# Mutating an antibody Fv against ribosomal protein bS6

The target is small ribosomal subunit protein bS6 from Bifidobacterium longum: MMSAHKYELMFIADPELDERGLKKLTEQYLELVTKEGGSFDEPDYWGRRKLAYEIAGKTEGNYVVVKYTAEPATSDELDRVLNLNESVIRTKILRKG

The starting design was an antibody Fv: VH: EVQLQESGPSLVKPSQTLSLTCSVTGDSIGINYWSWIRKFPGNKLEYMGYIDKEGDTLYHPSLKSRISITRDTSKNQHYLQLSSVTTEDTATYYCANFRNNYWGEGTLVTVSA VL: DIVLTQSPATLSVTPGDSVSLSCRASQSVDVFLHWYQQKSHESPRLLIKYTSKLLSGIPSRFSGSGSGTDFTLSINSVETEDFGMYFCQQSESLPKTFGGGTKLEIK

A model of the two together, with the target as the first chain:
């Protein structure tokens, strides 16, 4: 098994998705992390915020930040599948260690 | 203002490859997600798959062996190919972007000997 | 695949009637259920996103409710422009799937 690393995911979701739906969406994607042997901290829901610039026709979005530990391949797959969901406006993943 | 337009042959023979083009104006396809959907006689809608901004695809499992979605960002077009068609592939084909709720007008493709 | 079952298949009404269209999912789709209208020779038109969020420009006589596996689209006082097909669509799981549709027609 490849060594795991610490990551921080920030993603921005459709502002029309309410808090319950946002939590469900987040948990669904983080199951990929646990399914592949990783772990994640409690997601930090920053709420609805104005974007610095328009993204995919939206001027606001719901921000979520999650710290997690996973193999690089798991983290790459998480980024890929998040970007395929129409409820996800933007993602950013930073490797922390 | 974003517009999507499907084009391609309206008649395809069984066993051939169905090929359609989606032309997009008013937005760059390289920054968004583009899907193909078809509507069968009897009004059943089927999600076929999409291509993302990185050029990666996801296909409906029932079509995976026969479907290809590709793109040409310089022409601002994306393409559907469906091989080995049968009369059961007769449908109106749409290109769409679900994130921004853009739909093309649809194009009827009939598969007939 | 998540199967969405819509009922009734056809609903015949007089303008001014109020109606409810049902969509049932084979497994939970949580709130990720959307409603489209499609009139003859037109593209699908999104009416409601995330179960109950009415899109801008859609008349307030349309509303959506439900959760999990049971969803309803309601039209309060049907108008003549409302006749056509109505589809539910889920985005909880890939592949995305649509219901079989309900035809709303004039009695």

Numbering runs sequentially along each chain, and binder residues are marked VH or VL. All structures and binding effects here were computed, not observed.

The site combined two helical patches on the target, around K24 and L84, with loops carrying D14 to L17, A56 to K58 and N85 to V88. At the start, VL faced the D14 loop and the K24 helix, while VH reached L84 and the A56 loop. Both chains met target E86.

## Trial 1: VH N32D/E54R/L58I

These three mutations together were predicted to stabilize the complex, and the variant became the working design. None of the original residues had a steady target contact. VH R54 now formed a salt bridge with target D79, where a glutamate could only have offered like charge, and VH I58 packed against the hydrophobic target L84. VH D32 made no steady contact, while VH Y33 gained packing on target E86. Both the bridge and the packing may have helped, but no mutation was tested alone.

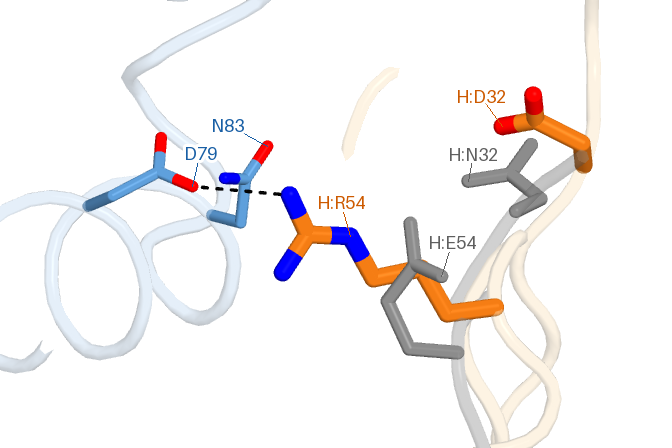
VH E54R and N32D near target D79 and N83, with old side chains in gray, new ones in orange and target residues in blue. Each close-up shows one of several predicted models, with close polar atoms joined by dashes; a bond that most other predictions lack is treated as absent in the text.

## Trial 2: VL S52T

VL S52T left predicted stability about the same and was not kept. Neither serine nor threonine held a contact from this CDR-L2 position, so the extra methyl group apparently had nothing to engage.

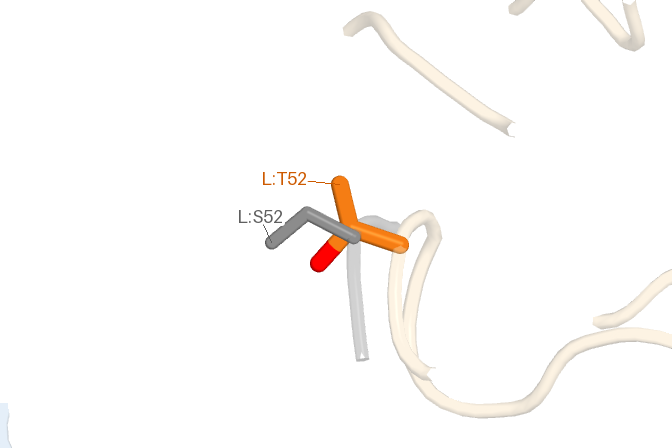
VL S52T, with no target residue close enough to draw.

## Trial 3: VL E92F

The complex was predicted to be stabilized by VL E92F, which joined the working design. In CDR-L3, the glutamate had hydrogen-bonded to target Q28. Phenylalanine bonded to Q28 through its backbone and also packed against it. An uncharged side chain may suit this helix surface because it is cheaper to withdraw from water than a carboxylate.

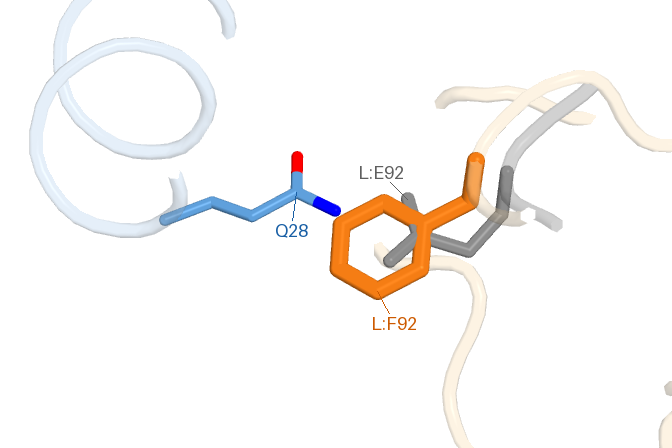
VL E92F beside target Q28.

## Trial 4: VH F98Y and VL D30G/V31L

This combination was predicted to destabilize the complex severely and was dropped. Beforehand, VH F98 had packed on target E86, VL D30 had packed on target K24, and VL V31 had grazed target L17, R20 and G21. The variant could not be placed reliably on the target. Glycine may have loosened CDR-L1, or the larger residues may have crowded the interface, but these effects could not be separated.

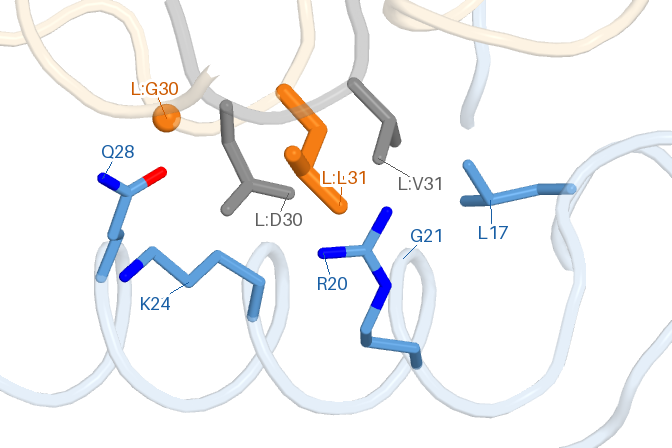
VL D30G and V31L near target L17, R20, G21, K24 and Q28.

## Trial 5: VH I31D

On its own, VH I31D was predicted to destabilize the complex, so isoleucine stayed. Neither residue made a steady contact from this CDR-H1 position. Elsewhere, VH Y33 gained packing on target N83, but VH N100 lost its hydrogen bond to the backbone of target A56, suggesting an indirect effect on how the loops sat.

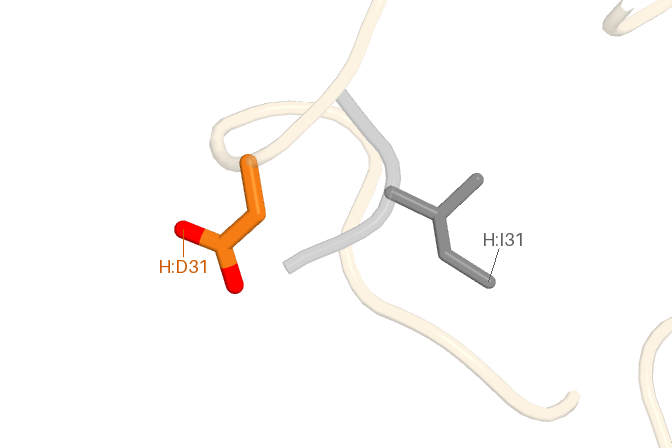
VH I31D, with the old binder laid onto the new pose and no target residue close enough to draw.

## Trial 6: VH K53Y

Predicted stability fell with VH K53Y, and the mutation was set aside. The CDR-H2 lysine had only brushed target N83, whereas tyrosine hydrogen-bonded to it. The contacts therefore did not explain the loss.

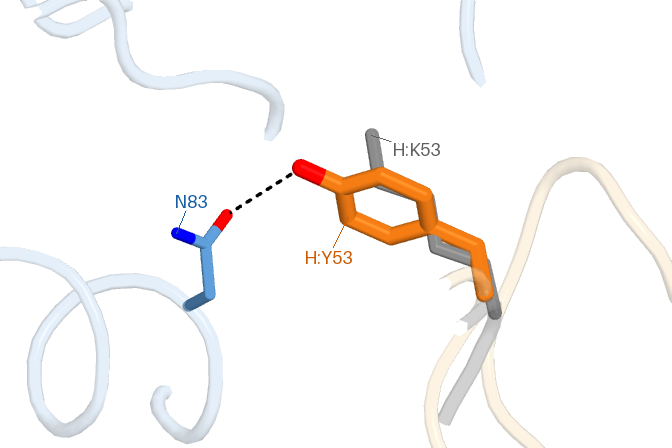
VH K53Y beside target N83.

## Trial 7: VL F92Y

VL F92Y made little predicted difference, and phenylalanine was retained. Tyrosine kept the backbone hydrogen bond to target Q28 but packed on target K24 instead of Q28. Either ring seemed able to lie along this helix, with no evident benefit from the hydroxyl.

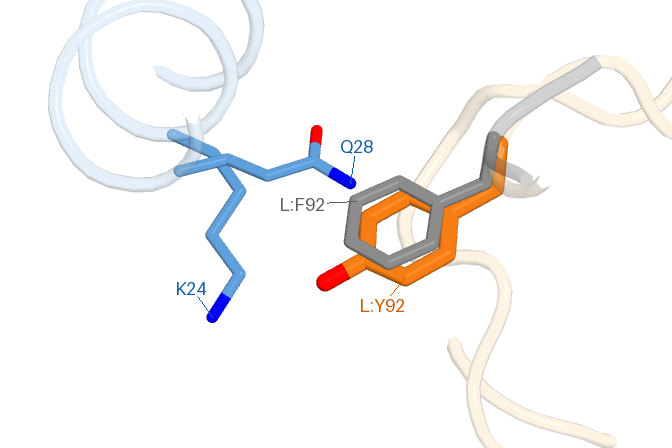
VL F92Y near target K24 and Q28.

## Trial 8: VH I31D/K53Y and VL F92L

Together, these mutations were predicted to destabilize the complex and were not adopted. VH D31 formed a new salt bridge with target R90, and VH Y53 packed on target N83. VH Y33 also engaged N83, and VL L94 packed on target L84. VL L92, however, lost the phenylalanine's hydrogen bond and packing at target Q28, only grazing Q28 and N85. Both VH mutations had been unfavorable singly, so the loss could not be pinned on leucine.

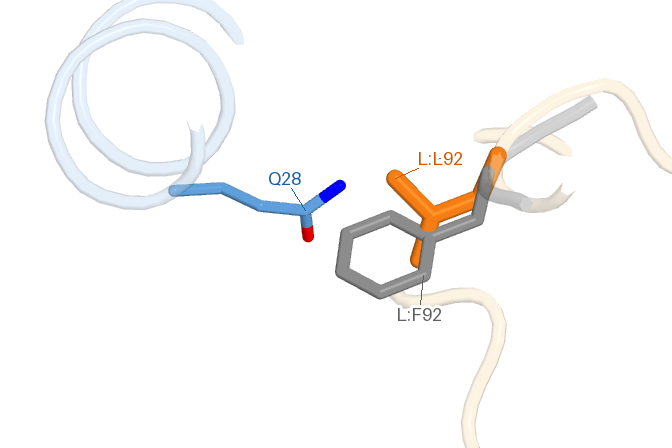
VL F92L beside target Q28.

## Trial 9: VL Y50R

A large predicted destabilization followed VL Y50R, and tyrosine stayed. This CDR-L2 residue had hydrogen-bonded to target D14 and S87 while packing on D14, E16 and L17. With arginine, no dependable binding pose emerged. A positive charge might seem suited to this acidic loop, but a flexible arginine probably could not replace a flat ring with a well-placed hydroxyl.

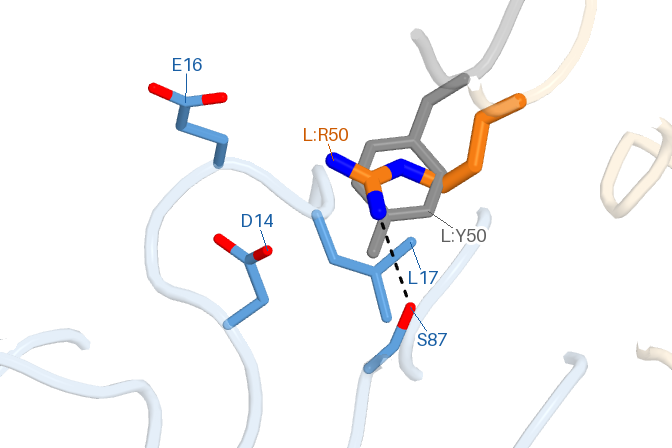
VL Y50R near target D14, E16, L17 and S87.

## Trial 10: VH Y33S

VH Y33S was predicted to stabilize the complex and entered the working design. Although the CDR-H1 tyrosine had touched the target in some earlier models, it had no steady contact in this comparison, and neither did serine. Direct contacts did not explain the gain. Removing a bulky ring may have let neighboring loops settle closer to the target.

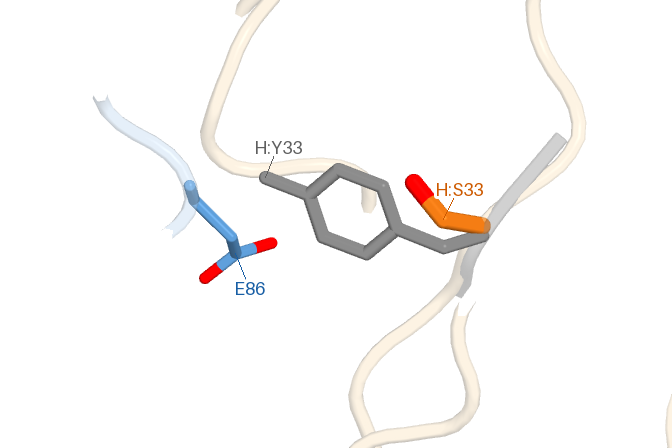
VH Y33S near target E86.

## Trial 11: VH I31D/K53Y and VL F92L

With VH S33 now in place, this trio left predicted stability roughly unchanged and was not carried forward. VH I31 had grazed target A56 and G57, while aspartate hydrogen-bonded to the A56 backbone and, through its own backbone, to target R90. VH Y53 replaced a glancing contact at target I89 with a hydrogen bond to N83 and packing on N83 and R90. VL L92 held on to target Q28 but lost K24.

VH D32 and Y50 also gained contacts, though VH D27 came near the like-charged target E54. The contrast with trial 8 suggested that the effect of these mutations depended on the surrounding residues.

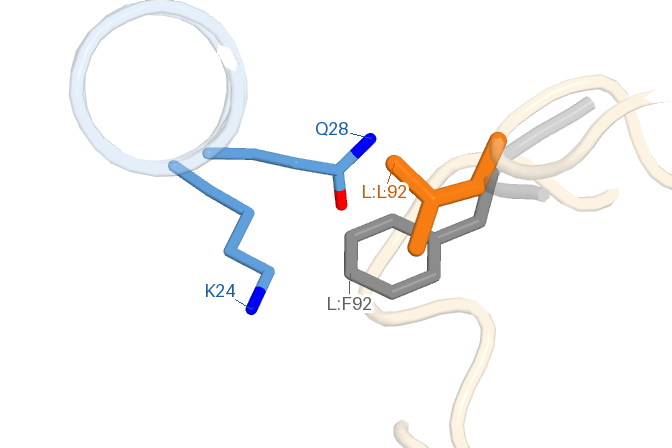
VL F92L near target K24 and Q28.

## Trial 12: VH I31D

Tested alone in the updated working design, VH I31D was again predicted to destabilize the complex and was discarded. Aspartate only brushed target A56, without the hydrogen bonds of trial 11. VH Y50 gained a hydrogen bond to the target L84 backbone but stopped packing on E86. Once more, the cost may have come from a shift elsewhere in the interface.

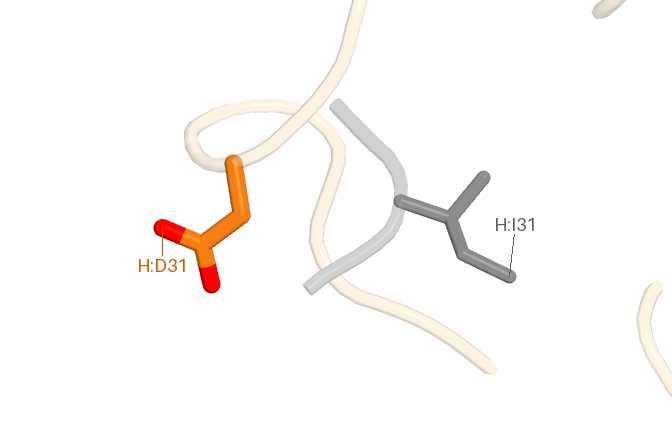
VH I31D, with the old binder superimposed on the new pose and no target residue near enough to show.

## Trial 13: VH T57Y

VH T57Y was predicted to be essentially neutral, and threonine remained. It had lightly touched target R80 and L84 from CDR-H2, and the much larger tyrosine merely grazed L84. Neighboring VH D56 gained packing on R80, but the ring itself seemed to find little to cover.

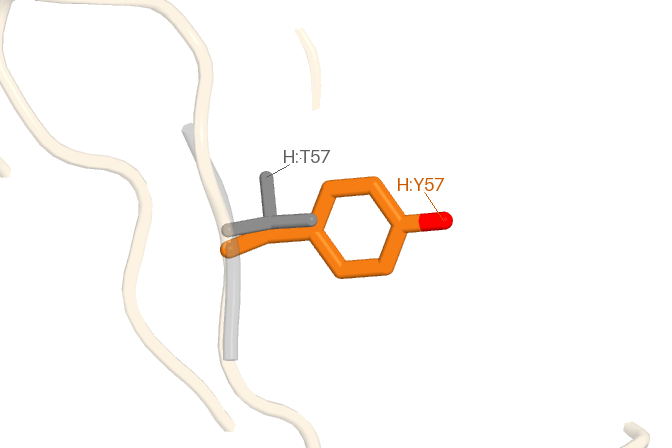
VH T57Y, with no target residue within drawing range.

## Trial 14: VH R54S/R99H and VL K96N

These mutations were predicted to destabilize the complex sharply and were rejected. VH S54 lost the salt bridge to target D79 and the packing on N83, while VL N96 lost the bridge to target E86. In CDR-H3, VH R99 had packed on target A56 and E86, bonded to the backbones of E86 and V88, and used its own backbone to bond to K58. Histidine kept only the A56 packing and the E86 bond.

VH Y50 also lost its E86 packing, and new packing by VH F98 and VL S91 did not compensate. Removing three positive charges from an interface with acidic partners was a likely cause, though the individual shares were unknown.

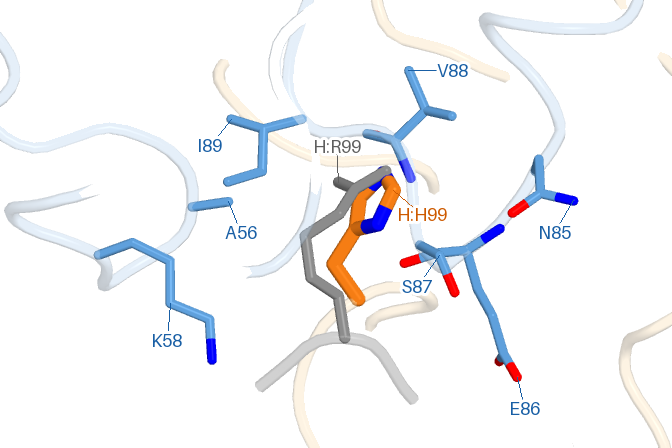
VH R99H among target A56, K58 and N85 through I89.

## Trial 15: VH Y50N/R99N and VL K49R

The complex was predicted to be destabilized by this set, leaving the working design unchanged. VH Y50 had packed on target L84 and E86, but asparagine scarcely reached L84. VH N99 kept the hydrogen bonds to target K58 and E86, while losing the V88 bond and its packing. In the framework, VL R49 behaved like lysine, bridging to target D14 and sitting near the like-charged K58. VH D56 and T57 picked up target R80, and VL S91 bonded to E86, but the two shorter VH side chains probably gave up more than that.

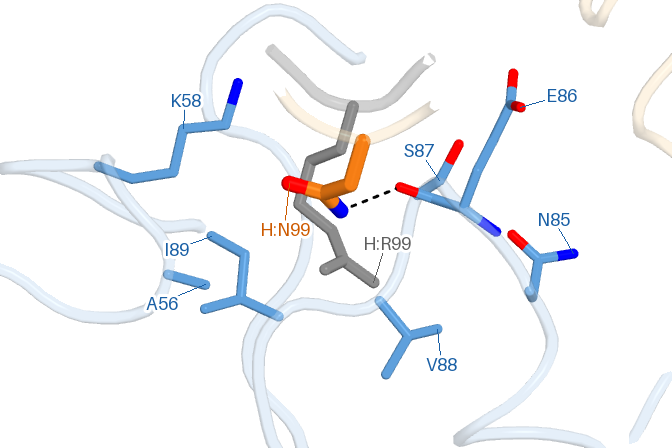
VH R99N among target A56, K58 and N85 through I89.

## Trial 16: VH I31L/R99H and VL Y50K

This variant was predicted to destabilize the complex drastically and was not kept. Its position on the target was too uncertain to read contacts from. VH I31 had made only glancing contacts, but VH R99 and VL Y50 had each engaged several target loop residues. Losing VL Y50 had been very costly in trial 9, making it a plausible contributor here.

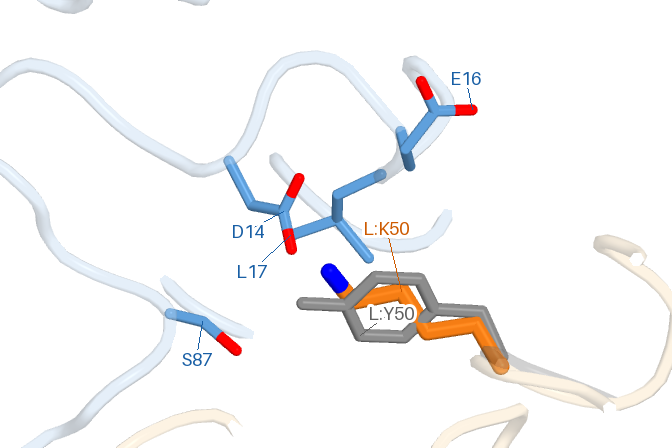
VL Y50K, laid onto the earlier design's pose, near target D14, E16, L17 and S87.

## Trial 17: VH S35P

For VH S35P the prediction was strong destabilization, so serine stayed. It had only grazed target E86, and proline made no steady contact. The wider changes were larger: VH Y50 traded its E86 packing for a bond to the target L84 backbone, and VH R99 and N100 lost their hydrogen bonds to target K58 and A56, respectively. Proline lacks a backbone NH and may have distorted the end of CDR-H1, displacing nearby loops.

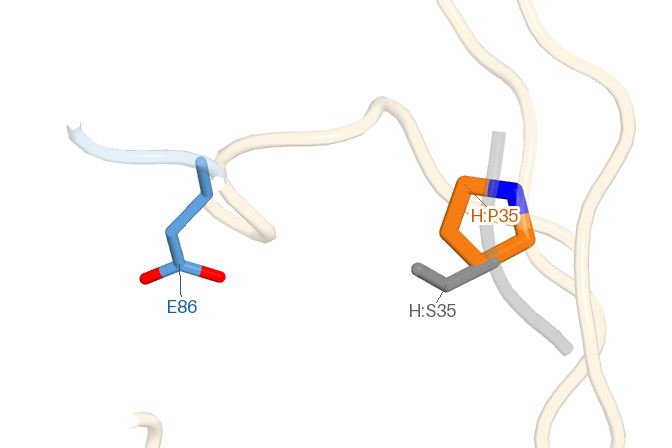
VH S35P near target E86.

## Trial 18: VL F92L

By itself, VL F92L had no appreciable effect on predicted stability and was not adopted. Leucine packed on target K24 but lost the Q28 contacts, while VL F32 gained packing on K24. This suggested that the position could accept several large, uncharged side chains, and that contact with Q28 was not essential.

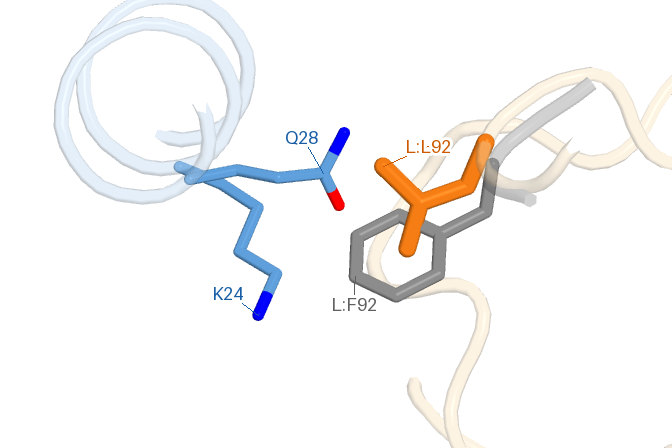
VL F92L beside target K24 and Q28.

## The final design

The best design carried VH N32D/Y33S/E54R/L58I and VL E92F, from trials 1, 3 and 10: VH: EVQLQESGPSLVKPSQTLSLTCSVTGDSIGIDSWSWIRKFPGNKLEYMGYIDKRGDTIYHPSLKSRISITRDTSKNQHYLQLSSVTTEDTATYYCANFRNNYWGEGTLVTVSA VL: DIVLTQSPATLSVTPGDSVSLSCRASQSVDVFLHWYQQKSHESPRLLIKYTSKLLSGIPSRFSGSGSGTDFTLSINSVETEDFGMYFCQQSFSLPKTFGGGTKLEIK

It was predicted to form a far more stable complex than the starting Fv, with moderate confidence in the modelled interface.

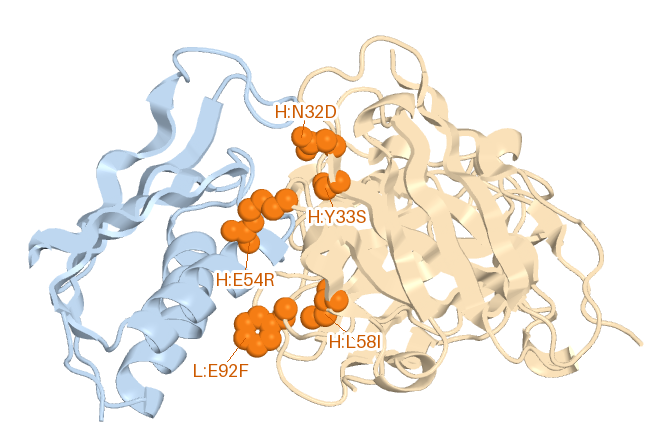
The whole final complex, with the target in pale blue, the binder in pale orange and side chains that differ from the start as orange spheres.

## What this target wants from a binder

The predictions favor tyrosine at VL 50, packing and hydrogen-bonding against the target's D14 loop, with VL F32 covering L17, G21 and L25 nearby. On the same side, VL 92 is best given a large, uncharged residue against the K24/Q28 helix. Phenylalanine, tyrosine and leucine fared alike there.

The favored designs also met target acids with positive charges: VH R54 at D79, VL K96 at E86 and VL K49 at D14. VH R99 reached across the A56 and E86 loops, VH F98 packed on E86, and VH Y50 and I58 covered target L84. Support for these residues came from modelled contacts and combined mutations, so their separate contributions remain uncertain.

At VH 33, the predictions prefer a small serine to tyrosine. They argue against replacing VL Y50 with a basic residue, putting proline at VH 35, introducing VH I31D or K53Y alone, and removing several of the positive side chains together. An added hydrogen bond or salt bridge did not by itself guarantee a more stable predicted complex.